Substitutions in a minibinder against a Caudoviricetes tail assembly chaperone

An isoleucine flanked by two glycines marks the binding site on this tail assembly chaperone from Caudoviricetes. It sits in a loop between a largely hydrophobic helical surface and a glutamate-rich final helix. The binder is a two-helix protein of 67 residues. All structures and outcomes here are computed predictions, not assay results.

Target sequence: MKNLVGKRVEKSVDFVGDQVVIRKLSVSEVMEVQKLVAEHGGVKEGDDPSNPMALVRGVIRLGVNGADELTDEDFDTFPIDELNTLVSAVLAFSGIGEEAAKEAEGN

Starting binder sequence: SAELERQLREVIRQMRETKRQIEEAKEEYIAAGGGDPALYRRLIQLEAKYIILSMRFLQVKQKLAQQ

In silico complex, binder last:
Amino acid sequence: MKNLVGKRVEKSVDFVGDQVVIRKLSVSEVMEVQKLVAEHGGVKEGDDPSNPMALVRGVIRLGVNGADELTDEDFDTFPIDELNTLVSAVLAFSGIGEEAAKEAEGN
Amino acid sequence: SAELERQLREVIRQMRETKRQIEEAKEEYIAAGGGDPALYRRLIQLEAKYIILSMRFLQVKQKLAQQ
């Protein structure tokens, strides 16, 4: 088991007419997303996020190979619909998005 | 607890509605040629909300598992 430390679970997805490799978020990376939400997600539940693009970029930087090297200006070159799809793919692959919600409904 | 179960159902409902709104806004953005600043802003806000709801879903589930 120790030889598996740091190994990532990955898959390829479409992005801007090419392929990128997404990764399942680790426990520490999920905790980092939670910190970003606390920092940028608004004052109370239901409020608009205070810095919504920071949340989008943060998830992508954690969940997409090579994305941690991108500047904010680099992110601004991509279509927002493509970025949205990519965020959703990372969350779904990590078992956090709608798949987790569907499973909870079965209770 | 009944309160945590209520919170879980509500966050699941909000995640579904937000995902539906994202898909609708994405279609509108693409159909408009991908340059509409209002749809751009709406997509950013909706995706950030989905991230927030996803993290709240995990927090409520963790609290339920601790009981």

Substitutions are always in the binder. Each design is made from, and compared with, the best design so far, called the baseline.

1. The first design combines p.Ile12Trp, p.Ala48Leu and p.Phe57Val. Ile12, in helix 1, rests on target Ala101 and Glu105. In helix 2, Ala48 fits against target Pro49, Pro52 and Leu55, and Phe57 covers target Ala100, Ala101 and Ala104. Together the substitutions are predicted to worsen binding greatly. No reliable pose emerges. Crowding at positions 12 and 48 or lost packing at 57 could each be responsible.

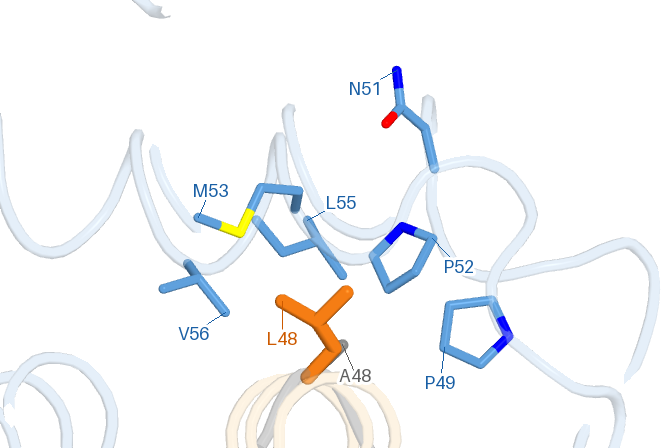
The p.Ala48Leu variant is laid onto the earlier pose near target Pro49, Pro52 and Leu55, with the old side chain gray, the new one orange and target residues blue. Each close-up shows one of several predicted models, with close polar atoms joined by dashes; the discussion ignores those that don't recur across predictions.

2. This design carries p.Arg16Gln, p.Leu43Arg and p.Glu47Gln. Arg16, in helix 1, forms a salt bridge with target Glu105, while in helix 2 Leu43 touches target Ile80 and Glu47 lies against target Val56, Asn84 and Val87. Predicted binding trails that of the baseline. Gln16 merely grazes target Glu98, Arg43 still meets Ile80, and Gln47 adds a hydrogen bond to target Ser88. Binder Lys26, Tyr29 and Phe57 also lose contacts. The missing salt bridge is a plausible cost, though it is not isolated.

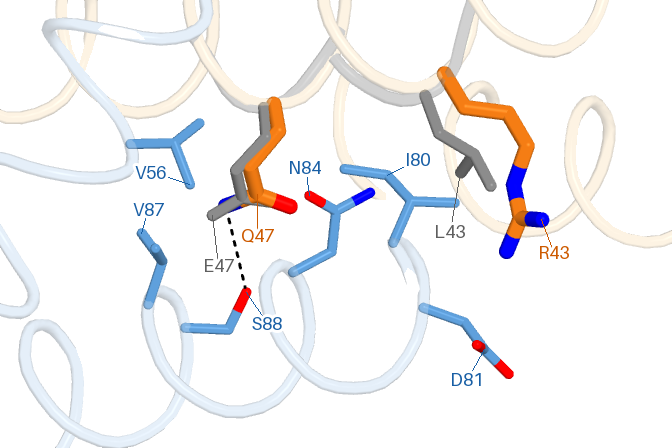
The p.Glu47Gln and p.Leu43Arg substitutions appear with target Val56, Ile80, Asn84, Val87 and Ser88.

3. Two helix 2 substitutions are paired, p.Lys49Phe and p.Ile51Leu. Lys49 only brushes target Pro49, whereas Ile51 nestles among target Leu55, Val56, Val59 and Val87. Modelled with the target, the variant is seemingly a much weaker binder. It cannot be placed with confidence. Leucine branches differently from isoleucine and may fit this patch less well, but the new aromatic ring could also be the cause.

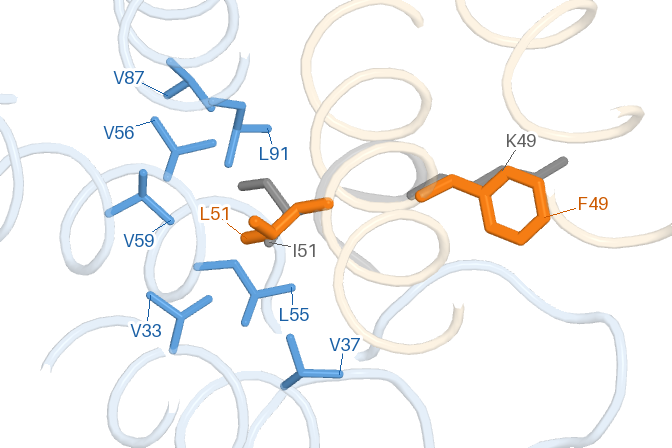
The p.Ile51Leu and p.Lys49Phe substitutions are shown with target Leu55, Val56, Val59 and Val87.

4. Consider p.Glu47Gln alone, where the glutamate lies against target Val56, Asn84 and Val87. It is predicted to improve binding and enters the baseline. Gln47 touches the same residues, so the contacts do not explain the gain. A neutral amide probably costs less to bury beside valines than a carboxylate does. The loss in design 2 therefore seems to stem from its other substitutions.

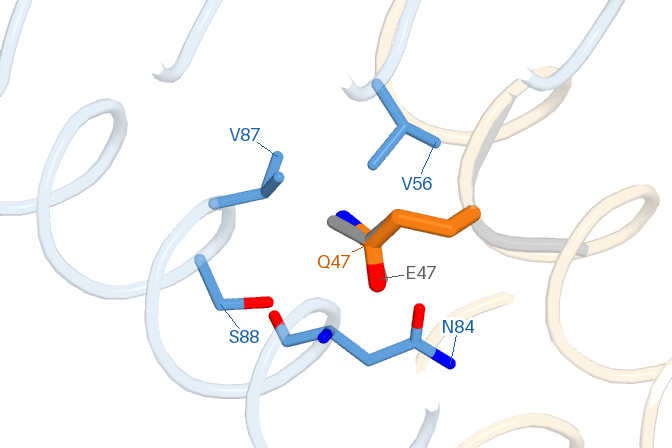
The p.Glu47Gln substitution is drawn among target Val56, Asn84, Val87 and Ser88.

5. Next come p.Ile30Asn and p.Ile51Gln. Ile30, in helix 1, touches target Asp81, and Ile51 occupies the patch formed by target Leu55, Val56, Val59 and Val87. Computed binding falls far below that of the baseline. No dependable pose is found. An amide at position 51 would have few hydrogen-bond partners among these side chains, although Asn30 may contribute too.

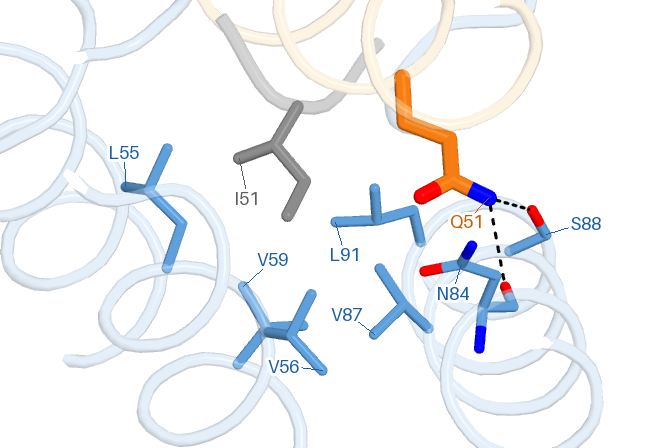
The p.Ile51Gln substitution is seen beside target Leu55, Val56, Val59 and Val87.

6. This design joins p.Ile12Val, p.Tyr40Arg and p.Gln45Met. Ile12 rests on target Ala101 and Glu105, while in helix 2 Tyr40 meets target Ile80 and Gln45 skims target Asp48, Pro49 and Pro52. The modelled variant appears to be a stronger binder, and all three substitutions are carried forward. Val12 and Arg40 keep their predecessors' partners, and Met45 settles against the residues that glutamine only skimmed. A backbone hydrogen bond from binder Leu43 to target Asn84 is lost. Methionine's flexible, nonpolar chain may suit the proline rings, but the credit belongs to the group.

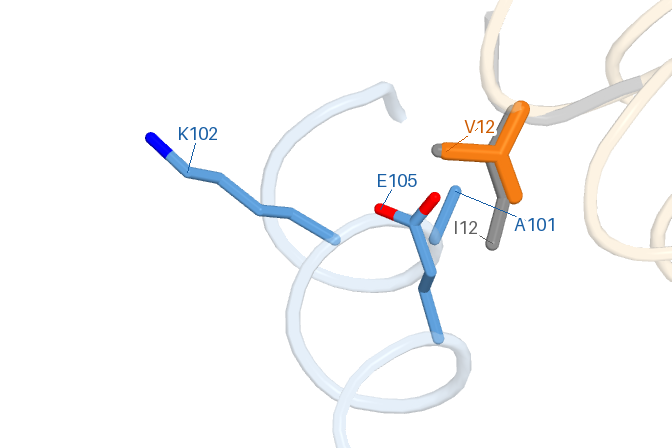
The p.Ile12Val substitution is shown near target Ala101, Lys102 and Glu105.

7. Consider p.Ala38Glu, at a helix 2 position with no lasting target contact. It is predicted to leave binding about the same and is not kept. Glu38 likewise finds no steady partner, which probably explains why the added charge is tolerated.

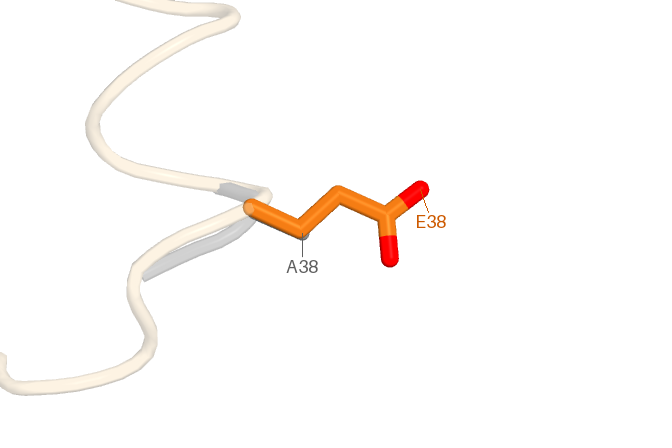
The p.Ala38Glu substitution is shown, with no target residue close enough to draw.

8. The substitution p.Lys26Gln replaces a helix 1 lysine that hydrogen-bonds to target Asn84 and Thr85. Predicted binding resembles that of the baseline, which retains lysine. Gln26 lies against target Asp81 instead, and the backbone bond from binder Leu43 to Asn84 returns. The lysine's bonds may be worth little, or the new contacts may offset their loss.

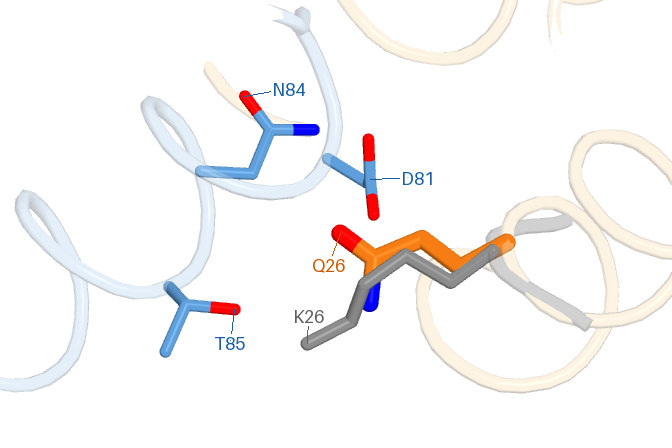
The p.Lys26Gln substitution appears with target Asp81, Asn84 and Thr85.

9. Here p.Tyr50His accompanies p.Ile51Leu. Tyr50, in helix 2, leans on target Leu91 and Glu98 and hydrogen-bonds to the Glu98 backbone, while Ile51 touches target Leu55, Val56, Val59 and Val87. In the model, the variant is seemingly a weaker binder. His50 scarcely reaches target Gly97 and Glu98, and Leu51 trades Val56 and Val87 for target Val33 and Leu91. Histidine may be too short to replace tyrosine, and leucine may sit less well. Leu51 does permit a pose here, so it may not be solely responsible for the result of design 3.

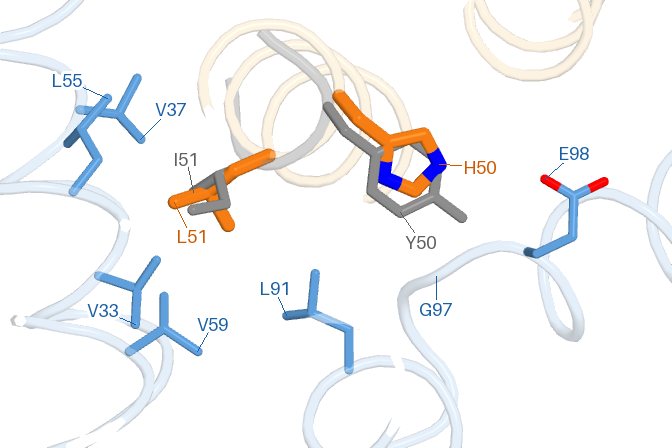
The p.Ile51Leu and p.Tyr50His substitutions are drawn with target Val33, Leu55, Val59, Leu91 and Glu98.

10. This design comprises p.Val12Thr, p.Met45Gln and p.Gln47Glu. Val12 contacts target Ala101 and Glu105, and Met45 covers target Asp48, Pro49 and Pro52. Gln47 touches target Val56 and Asn84 and bonds to the backbone of target Ile80. The combination is expected to worsen binding and is set aside. Thr12 retains only Ala101, and Gln45 makes only glancing contact. Glu47 loses the Ile80 bond but reaches target Val87 and hydrogen-bonds to Ser88. The result agrees with design 4 in disfavoring a charge at 47, though looser packing at 12 and 45 may also matter.

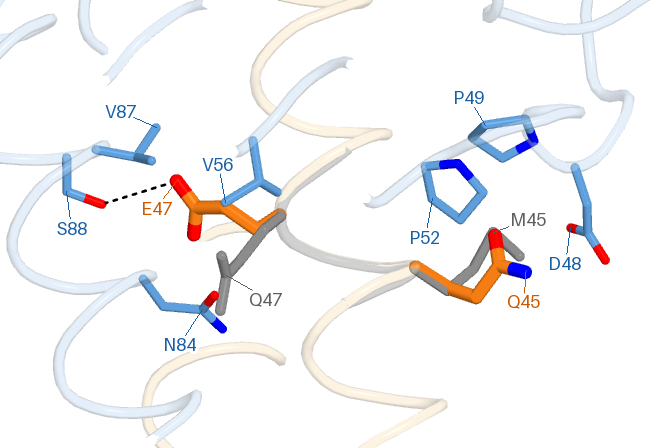
The p.Gln47Glu and p.Met45Gln substitutions are shown with target Pro49, Pro52, Val56, Asn84 and Ser88.

11. The substitutions are p.Lys19Tyr and p.Met55Ile. Lys19, in helix 1, hydrogen-bonds to target Ser88 in the current baseline, and Met55, in helix 2, touches target Val33, Gln34, Val37 and Ile96. Predicted binding surpasses that of the baseline, and both are adopted. Tyr19 lies against target Glu98, while Ile55 keeps the methionine's partners except Ile96. Binder Arg16 gains contact with target Lys102, Gln47 bonds to Ser88, and the Leu43 backbone again bonds to target Asn84. Less flexible side chains may steady the interface, but their separate effects are unknown.

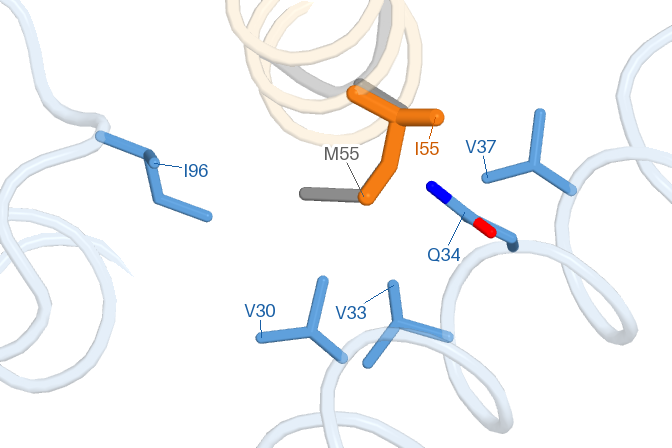
The p.Met55Ile substitution is seen with target Val33, Gln34, Val37 and Ile96.

12. Helix 1 receives p.Met15Lys and p.Arg16Trp. Met15 rests on target Gly97 and Ala101. Arg16 forms salt bridges with target Glu98 and Glu105, despite the like charge of nearby target Lys102. The modelled variant is seemingly a far weaker binder. Lys15 keeps Ala101 and bonds to the backbone of target Ile96, but Trp16 hardly touches Glu105. Losing the salt bridges is a likely cause, possibly compounded by the charge at 15.

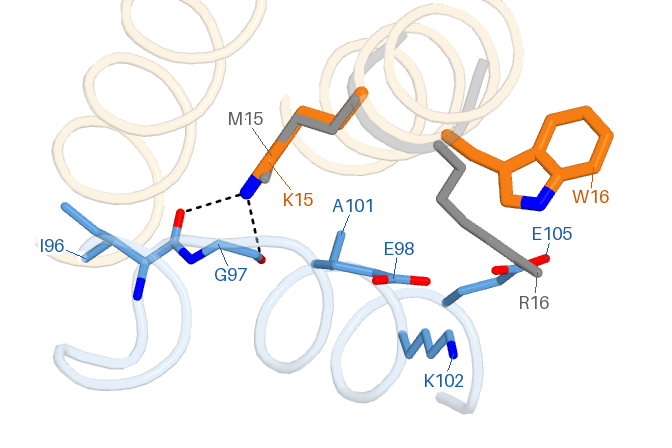
The p.Met15Lys and p.Arg16Trp substitutions appear with target Ile96, Glu98, Ala101 and Glu105.

13. Consider p.Glu10Asn, p.Leu43Ala and p.Phe57Leu together. Glu10, in helix 1, has no stable target partner. Leu43 touches target Ile80 and bonds through its backbone to target Asn84, and Phe57 spans target Ile96, Ala100, Ala101 and Ala104. The set is predicted to weaken binding. Asn10 remains unengaged and Ala43 keeps both interactions, but Leu57 reaches only Ala100 and Ala101. Other contacts shift, including a new salt bridge from binder Lys61 to target Glu103. A broad ring may cover this flat, alanine-rich surface better than leucine does, though that change is not isolated.

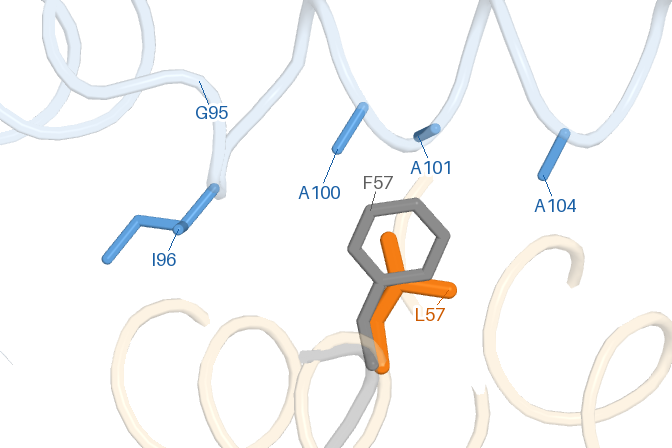
The p.Phe57Leu substitution is drawn against target Ile96, Ala100, Ala101 and Ala104.

14. The substitution p.Ile52Val shortens a helix 2 residue that touches target Val37, Gly41, Pro49 and Leu55. Computed binding is comparable to that of the baseline, so isoleucine stays. Val52 keeps Val37 and Gly41 only, and binder Ser54 loses contact with target Leu91. A smaller branched hydrophobic residue apparently suffices here.

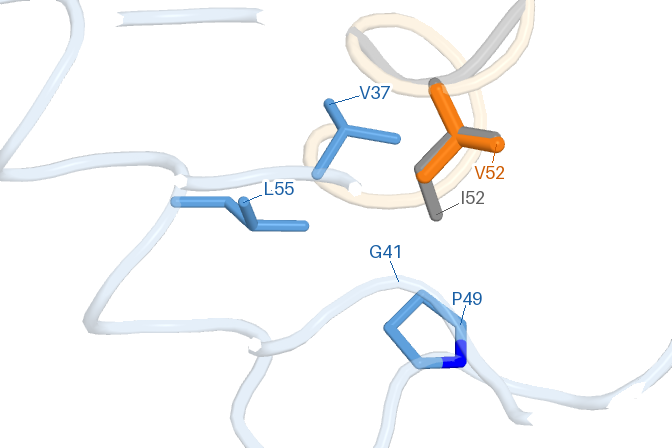
The p.Ile52Val substitution is shown with target Val37, Gly41, Pro49 and Leu55.

15. The single substitution p.Arg16Asp reverses the charge of the residue that bridges target Glu98 and Glu105. Modelled in complex, the variant appears to bind far more weakly. It adopts a different pose, with Asp16 against target Val43. Lost salt bridges and repulsion from the glutamates probably disfavor the original arrangement, consistent with the losses in designs 2 and 12, which also lack this arginine.

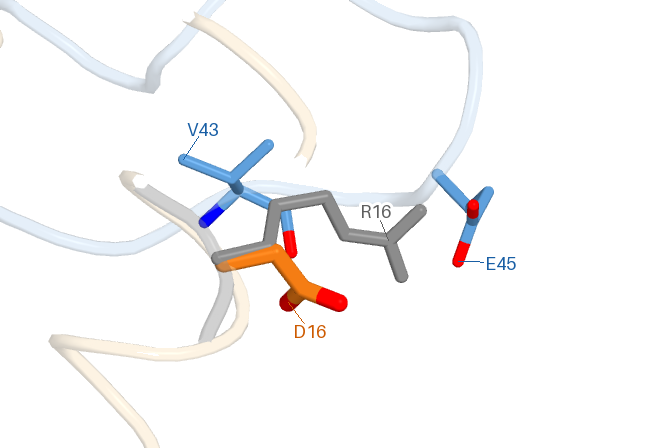
The p.Arg16Asp substitution is shown near target Val43 and Glu45, with the old binder laid onto the new pose.

16. This design pairs p.Leu43Lys with p.Met45His. Leu43 touches target Ile80 and bonds through its backbone to target Asn84, while Met45 covers target Asp48, Pro49 and Pro52. The pair is predicted to worsen binding greatly. The binder shifts to another pose, in which Lys43 grazes target Gln34 and His45 meets target Glu99 and Ala100 and hydrogen-bonds to Glu103. More polar side chains may suit the original isoleucine and proline surfaces poorly, but neither substitution can be singled out.

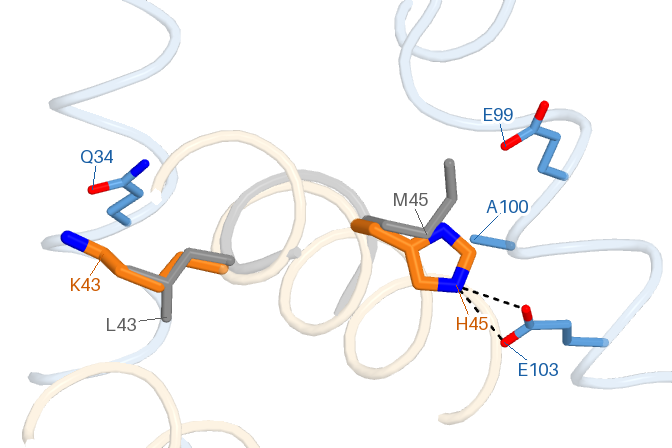
The p.Met45His and p.Leu43Lys substitutions appear near target Gln34, Glu99, Ala100 and Glu103, with the old binder laid onto the new pose.

The best design overall is design 11, which carries p.Ile12Val, p.Lys19Tyr, p.Tyr40Arg, p.Gln45Met, p.Glu47Gln and p.Met55Ile. Its interface is modelled with confidence, and its predicted binding is far better than that of the starting design.

Final binder sequence: SAELERQLREVVRQMRETYRQIEEAKEEYIAAGGGDPALRRRLIMLQAKYIILSIRFLQVKQKLAQQ

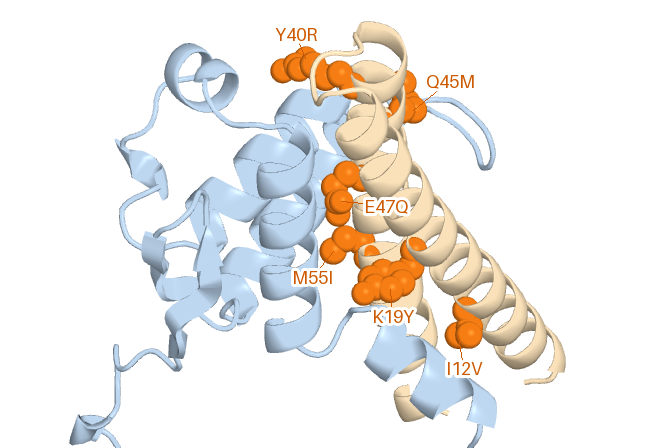
The whole final complex is shown with the target pale blue, the binder pale orange and the side chains that differ from the start as orange spheres.

For this target, the predictions favor a largely hydrophobic helix 2 and a positive charge on helix 1. The clearest evidence, from single substitutions, supports binder Arg16 between target Glu98 and Glu105, and neutral Gln47 beside target Val56 and Val87. Grouped substitutions suggest keeping binder Ile51 in the Leu55, Val56, Val59 and Val87 patch, small Ala48 and nonpolar Met45 by the target's prolines, and Leu43 on target Ile80. They also favor aromatic residues at 50 and 57, along target Leu91 and the alanine-rich final helix. Binder Val12, Tyr19, Arg40 and Ile55 are supported only as parts of combinations. Position 26 tolerates glutamine, 38 glutamate and 52 valine.

The predictions argue most directly against acidic residues at 16 and 47. More tentatively, they disfavor other replacements for Arg16, bulk at 12 or 48, polar residues at 43, 45 or 51, leucine at 51, and smaller side chains at 50 or 57.